Client: My target is S-adenosylmethionine decarboxylase, an enzyme of polyamine synthesis, from a Myxococcales bacterium.

Its sequence, possibly a single domain, is: MIELGWHWIVDAFDCDPQRLADVALLTRLLGEVPDALGLRRVGEPQVHVDEAEEPLVVGLVLLAESHFSIHARPRQRVLHADLFSCARFDVERCLLQLSQAYGFSEHRAHFFERSLPRAPGASAR

My starting design is an 82-residue minibinder: SNEELIEELREYVDDIAEAAEEDDVDEAADNMEDFDDFAEDLLDRIIEDGDKESFKELIRLVAEASKIYGRAERRAEERERQ

Predicted structure:
């Protein structure tokens, strides 16, 4: 079985609301987190601020064969992050960098492999 | 040991808190920078050892330090606006 990549997702709670609202911080993290992991960025980060009733600051950046995204929700004090990469990476370093930036300790994370489906009647190896 | 390094990191948190209580935001910021540098070095050891309990404590201390410093930073900003 050839694995197509590694996916890490995290929900972080009780984050600092001013930092969650900080567009410059999110933009910097979209560069610094992949750089610290040795993941090559493609192009510039894209960041959007939705000023609706419940504000949202969201950003993403392309990586060579993957992506990294952050959804920051200041009123709920919640951060949602998604990192996909064809190369395996240190999830602990990802979490440390995000915690340093947003000031959380409580989180729920998942780390899993992405794979091709098995053909009918074939065995996995 | 990672436990000894965690205790050393906690001393940085105490230094940040003391500076914040004295409204010395510049000193709190210097202490926070030292904290962050130390935390990153400690993470390297925690990853090598596979020490999940120390990792949880590291993240807890990071959140504690960040909360203390964030409040001090906001207080200093409010004083400058007045």
């Amino acid at each position: 079985m050839i694995e197509l990549g590694w996916h890490w997702i995290v929900d972080a709670f009780d984050c600092d609301p001013q930092r969650l609202a900080d567009v410059a911080l999110l933009t910097r993290l979209l560069g610094e987190v992949p750089d610290a992991l040795g993941l090559r960025r493609v192009g510039e980060p894209q960041v959007h601020v939705d000023e609706a009733e419940e504000p949202l600051v969201v950003g993403l950046v392309l990586l060579a064969e993957s992506h990294f995204s952050i959804h920051a929700r200041p009123r709920q004090r919640v951060l949602h992050a998604d990192l996909f990469s064809c190369a395996r990476f240190d999830v602990e370093r990802c979490l440390l960098q995000l915690s340093q930036a947003y000031g959380f300790s409580e989180h729920r994370a998942h780390f899993f492999e992405r794979s091709l489906p098995r053909a009918p009647g074939a065995s996995a190896r | 040991s990672n436990e000894e390094l965690i205790e050393e990191l906690r001393e940085y948190v105490d230094d940040i808190a003391e500076a914040a209580e004295e409204d010395d935001v510049d000193e709190a910021a210097d202490n926070m920078e030292d904290f962050d540098d130390f935390a990153e070095d400690l993470l390297d050891r925690i990853i090598e050892d596979g020490d999940k309990e120390s990792f949880k404590e590291l993240i807890r201390l990071v959140a504690e330090a960040s909360k203390i410093y964030g409040r001090a930073e906001r207080r200093a900003e409010e004083r400058e606006r007045q």

Where does it sit?

Consultant: Its second and third helices lie against the target helix running through Glu92, Leu96 and Gln100, and reach toward Ser105 and Arg19. The structures are computed, and every verdict on binding is a prediction from a modeled interface, not a measurement. Each round is compared with the best design so far, the reference.

Client: The first round is D36T with S66L. Asp36 in helix 2 hydrogen-bonds to the target's Gln100, and Ser66 in helix 3 to its Arg19.

Consultant: The variant ranks far worse, with no dependable placement on the target. Lost hydrogen bonds or leucine's bulk could be responsible. The start remains the reference.

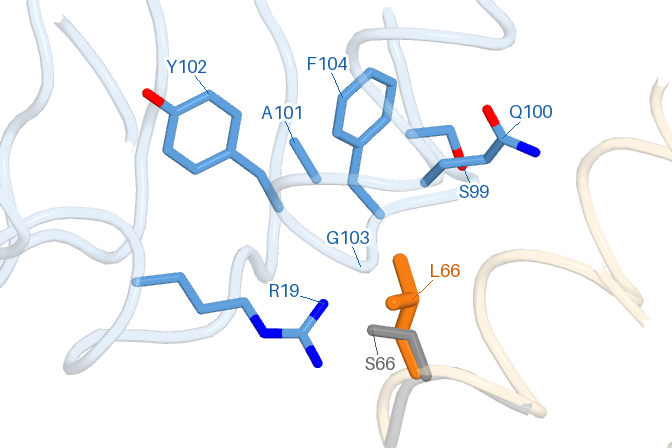
S66L overlaid on the earlier pose near Arg19 and Gly103, with the old side chain gray, the new one orange and target residues blue. These views use one predicted model apiece and draw its polar contacts as dashes; only those that persist from model to model count as bonds in the text.

Client: What about E40N? Glu40, in helix 2, only grazes the target's Arg93, Leu96 and Gln100.

Consultant: Predicted affinity increases, making this the reference. Asn40 forms a backbone hydrogen bond with Arg93 and also bonds to Gln100. A shorter, neutral amide that both donates and accepts probably fits here more readily.

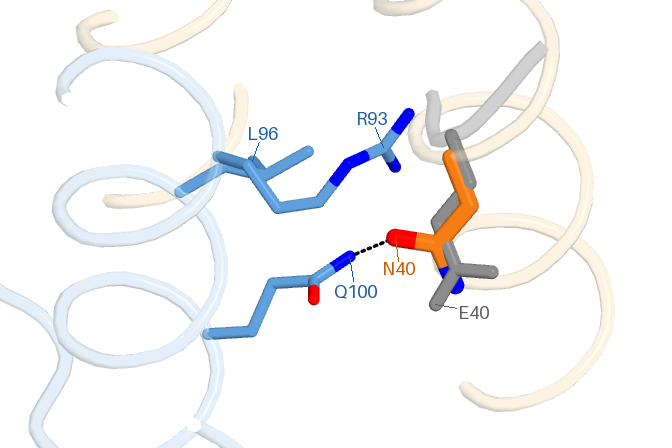
E40N beside target Arg93, Leu96 and Gln100.

Client: And I59D? Ile59, in helix 3, rests against the target's Leu95, Leu96, Ser99 and Ser105.

Consultant: It is far less likely to bind, by the model, and no reliable arrangement emerges. Burying a carboxylate against two leucines probably costs much of its hydration with little in return. Isoleucine stays.

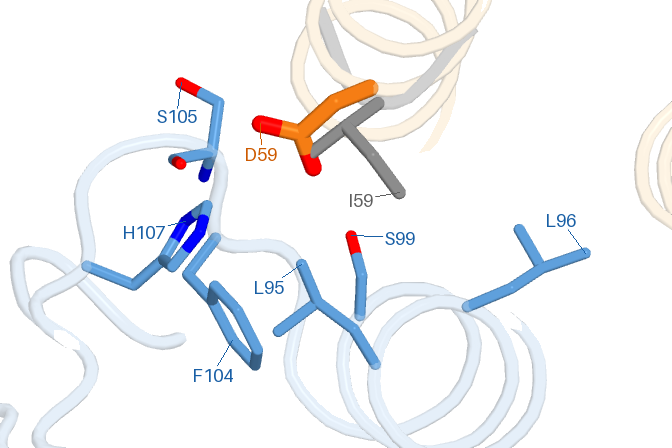
I59D overlaid on the earlier pose near target Leu95, Leu96 and Ser105.

Client: Next come A39K and E77K. Ala39 brushes the target's Leu96 and Gln100, and the binder's Glu77 hardly reaches its Gln18.

Consultant: The pair is inferior by the score and is dropped. Lys39 lies against Leu96 and hydrogen-bonds to Gln100, while Lys77 finds no lasting partner. Despite gains at the binder's Val62 and Ser66, Asn40 loses both bonds and Asp36 its packing on Gln100. Lys39 may be crowding its neighbors.

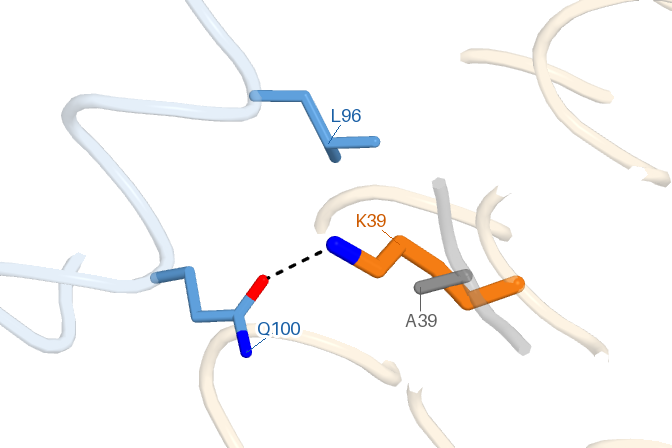
A39K beside target Leu96 and Gln100.

Client: How about I47K with S66T? Ile47, in helix 2, touches the target's Asp90 and Glu92; Ser66 now skims its Ser99, Gln100 and Gly103.

Consultant: This is a better predicted binder and becomes the reference. Lys47 keeps that packing and adds a salt bridge to Asp90, while Thr66 settles against Arg19 and Gly103. A positive charge suits the acidic patch, and threonine's methyl may fill a gap, though either could explain the gain.

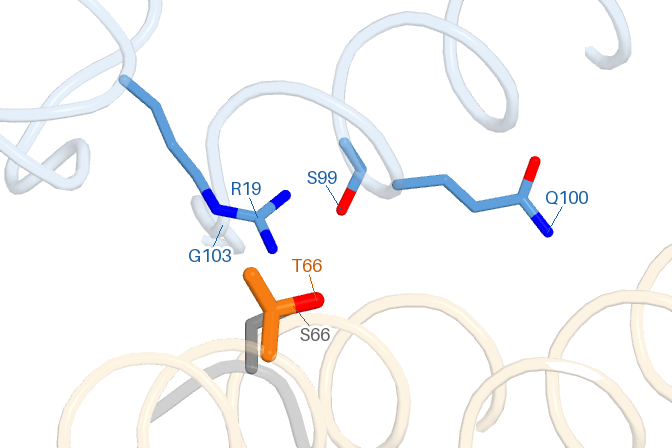
S66T among target Arg19, Ser99, Gln100 and Gly103.

Client: What does V62A do? Val62, in helix 3, sits on the target's Ser99 and Gln100.

Consultant: It ranks about the same, so valine stays. Ala62 makes only faint contact, and Asn40 loses its bond to Gln100. However, Ile59 gains contacts with the target's Leu95 and Ser99, and Ala63 with its Gly103, which may compensate.

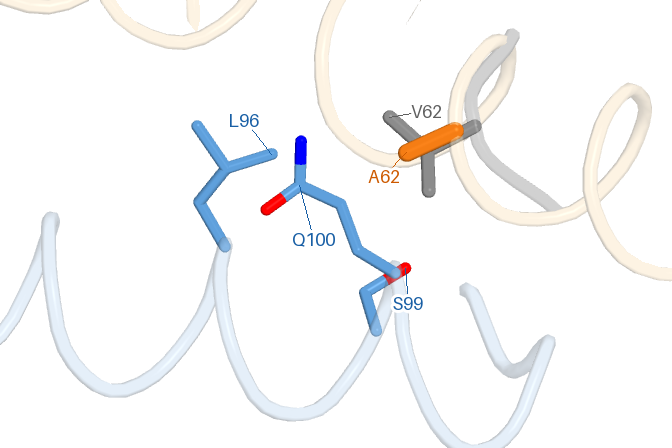
V62A beside target Leu96, Ser99 and Gln100.

Client: Now L43I, D44L and F55S. Leu43 covers the target's Glu92, Arg93 and Leu96, Asp44 forms a salt bridge with Arg93, and Phe55 leans on Glu92 and Leu95.

Consultant: Predicted affinity decreases sharply, and the binder's position becomes uncertain. Reshaping Leu43, removing a charge pair and losing an aromatic ring could each contribute. None is kept.

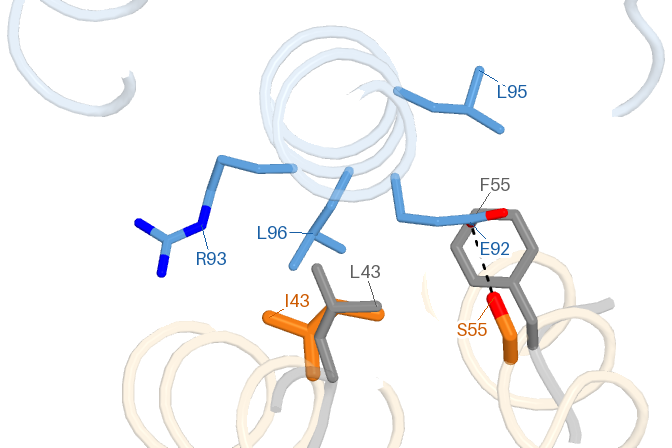
L43I and F55S near target Glu92, Arg93, Leu95 and Leu96.

Client: Take D36N, I59L and G70A. Asp36 packs and hydrogen-bonds with the target's Gln100, Ile59 currently meets its Leu96, Ser99 and Ser105, and Gly70 scarcely touches its Asp16.

Consultant: The trio is superior by the score, and all three carry forward. Asn36 preserves the Gln100 contacts, Leu59 trades Ser99 for Leu95, and Ala70 stays peripheral. The binder's Lys67 gains a hydrogen bond to the target's Gly103 backbone, while Thr66 leaves Arg19. Better nonpolar packing or alanine's helix preference may help, but neither is isolated.

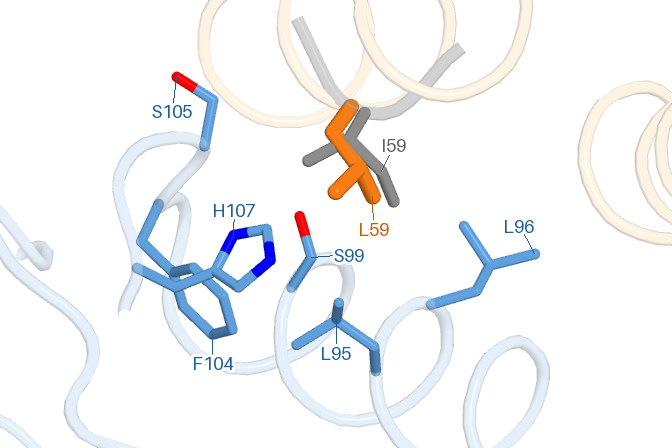
I59L among target Leu95, Leu96, Ser99 and Ser105.

Client: What of F55Q with R74Q? Phe55 contacts the target's Glu92 and Leu95, and Arg74, late in helix 3, its Gln18.

Consultant: Predicted affinity is essentially unchanged, and the reference stands. Gln55 nearly loses contact, Gln74 still meets Gln18, and the binder's Arg71 gains a salt bridge to the target's Asp16. Either the ring matters little or that bridge offsets its loss.

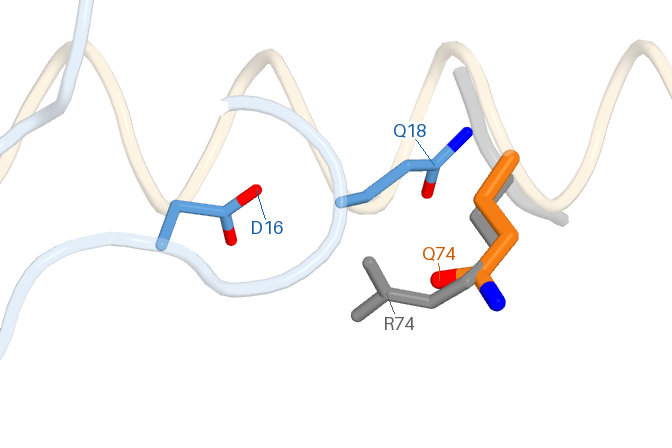
R74Q near target Asp16 and Gln18.

Client: Consider T66I, K67E and R74Y. Thr66 rests on the target's Gly103, and Arg74 on its Gln18. Lys67 bonds to the backbones of its Asp14 and Gly103 and forms a salt bridge with Asp14, though close to the target's positive Arg77.

Consultant: This is a far poorer predicted binder, lacking a trustworthy pose, and is set aside. Glutamate would face Asp14 with like charge and could not donate those hydrogen bonds, but the bulkier residues at 66 and 74 may share the blame.

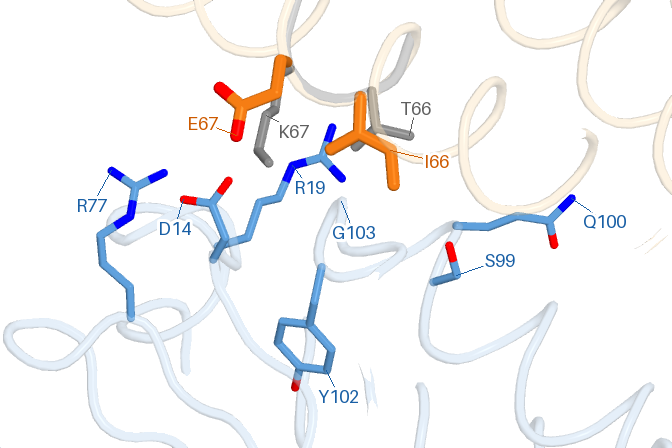
T66I and K67E overlaid on the earlier pose near target Asp14, Arg77 and Gly103.

Client: And K47N, F55K and V62M? Lys47 pairs with the target's Asp90, Phe55 touches its Glu92 and Leu95, and Val62 its Ser99 and Gln100.

Consultant: The combination ranks far worse and is discarded; the model cannot place it with confidence. Asparagine gives up the salt bridge, lysine brings charge toward Leu95, and methionine may be too long. Their effects cannot be separated.

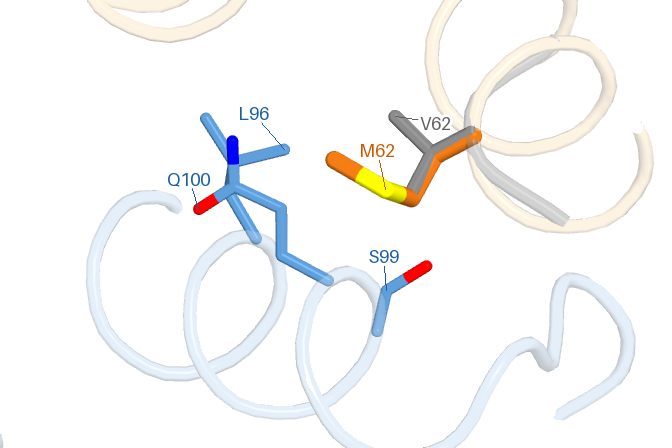
V62M overlaid on the earlier pose near target Leu96, Ser99 and Gln100.

Client: Suppose we make N40W and D44W. Asn40 hydrogen-bonds with the target's Arg93 and Gln100, and Asp44 pairs with Arg93.

Consultant: By the model, that is less likely to bind, so neither stays. Trp40 spreads over Arg93, Leu96, Gln97 and Gln100, still bonding to the last, but Trp44 has no steady partner. The extra surface apparently fails to repay the lost polar bonds to Arg93.

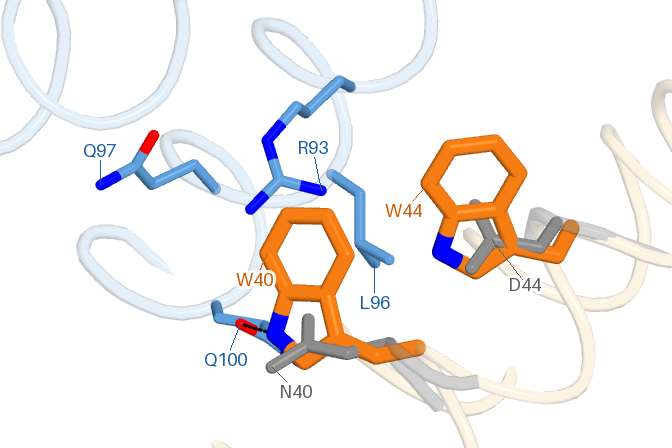
N40W and D44W near target Arg93, Leu96, Gln97 and Gln100.

Client: What about R74G alone? Arg74 lies against the target's Gln18.

Consultant: The two are about level by the score, and arginine is retained. Gly74 hardly reaches Gln18, suggesting this edge contact contributes little.

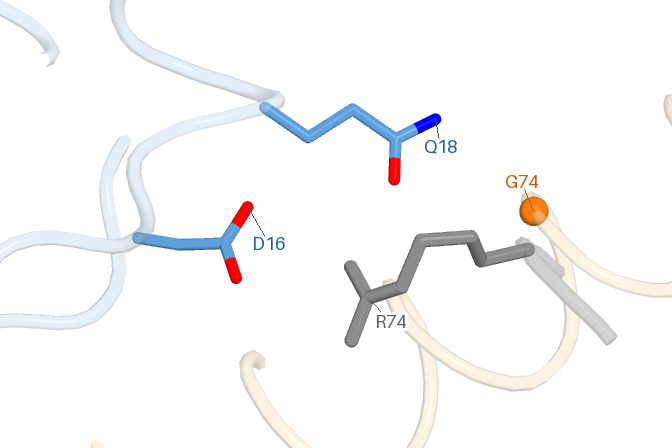
R74G near target Asp16 and Gln18.

Client: And E73L with R74K? Glu73 just grazes the target's Arg19, while Arg74 meets its Gln18.

Consultant: Predicted affinity decreases, so the reference holds. Lys74 keeps the Gln18 contact, Leu73 has no stable partner, and Lys67 loses its bond to the target's Gly103. Since even glycine is tolerated at 74, E73L seems the likelier cause, perhaps by removing a negative charge near Arg19.

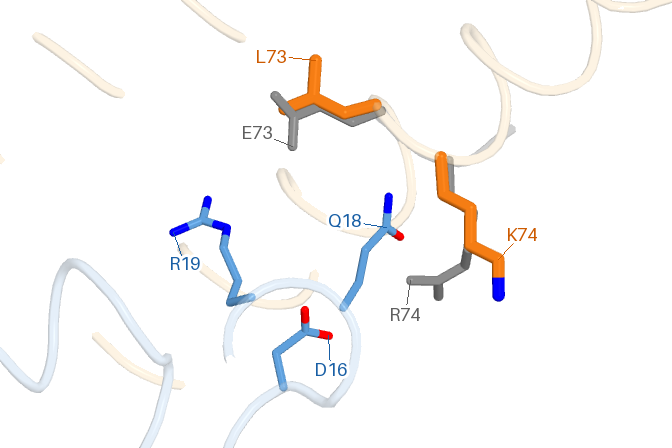
R74K and E73L near target Asp16, Gln18 and Arg19.

Client: How does R74L fare, again replacing the residue on the target's Gln18?

Consultant: It is an equivalent predicted binder and is not adopted. Leu74 also touches Gln18, so charge appears unnecessary here.

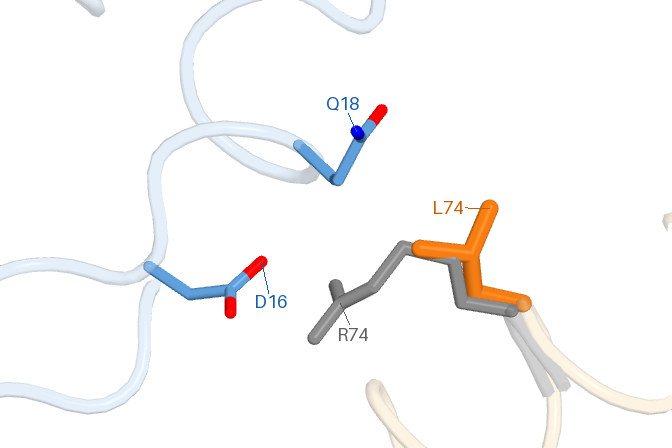
R74L near target Asp16 and Gln18.

Client: Try L43Q, L59V and V62H. Leu43 contacts the target's Glu92, Arg93 and Leu96; Leu59 its Leu95, Leu96 and Ser105; Val62 its Ser99 and Gln100.

Consultant: The result is far inferior by the score, with no credible docking, and is rejected. Two residues covering Leu96 become polar or shorter, and histidine adds bulk, probably disrupting the central packing together.

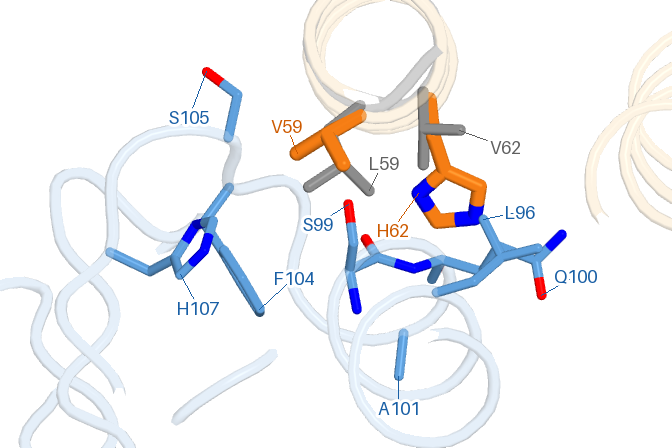
L59V and V62H overlaid on the earlier pose near target Leu96, Ser99 and Gln100.

Client: What about N40H, L43K and K67M? Asn40 bonds with the target's Arg93 and Gln100, Leu43 lies across its Glu92, Arg93 and Leu96, and Lys67 holds its Asp14 and Gly103.

Consultant: Predicted affinity decreases greatly, leaving no dependable pose, and none is kept. Lys43 would bring positive charge near Arg93, methionine cannot replace lysine's polar bonds, and histidine may not mimic asparagine. Any could matter.

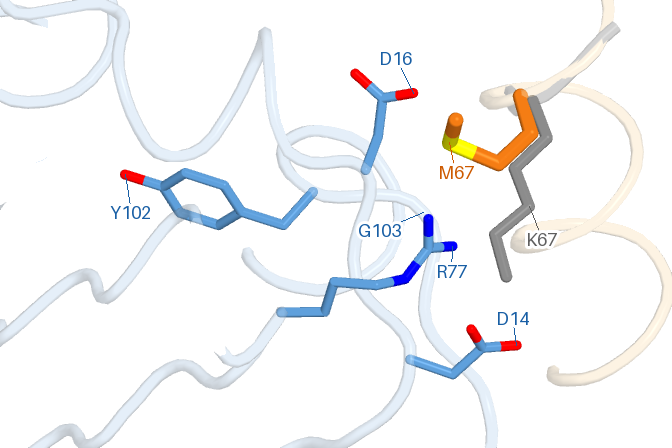
K67M overlaid on the earlier pose near target Asp14, Arg77 and Gly103.

Client: Which design is best overall?

Consultant: The one from round eight, carrying D36N, E40N, I47K, I59L, S66T and G70A. It ranks far better than the start, with a confidently predicted interface.

Its sequence is: SNEELIEELREYVDDIAEAAEEDDVDEAADNMEDFNDFANDLLDRIKEDGDKESFKELLRLVAEATKIYARAERRAEERERQ

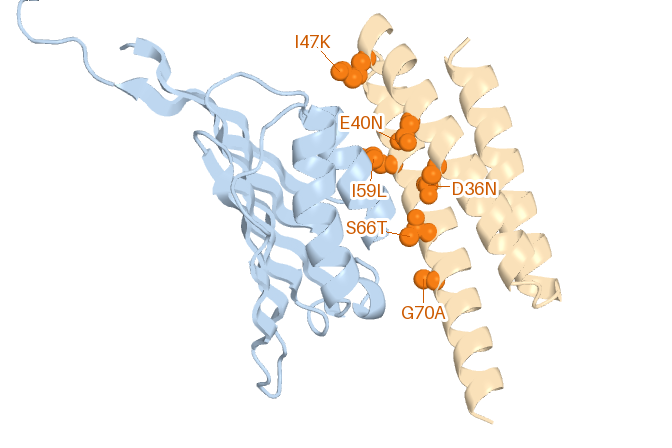
The final complex, with the target pale blue, the binder pale orange and side chains that differ from the start as orange spheres.

Client: So what does this target want?

Consultant: The predictions favor a nonpolar center, with the binder's Leu43, Leu58 and Leu59 covering the target's Leu96, and Ala63 against its Phe104 and Ser105. Around that, they favor amides at binder positions 36 and 40 facing Gln100, an acid at 44 for Arg93, and lysines at 47 and 67 for Asp90 and Asp14. Modest side chains seem to suit 62 and 66, while 74, and possibly 55, allow more freedom.

The clearest single-replacement evidence is for asparagine at 40 and against aspartate at 59. More tentatively, since these come from combined replacements, avoid polar residues at 43, bulk at 39, 62 or 66, and removing the salt bridges.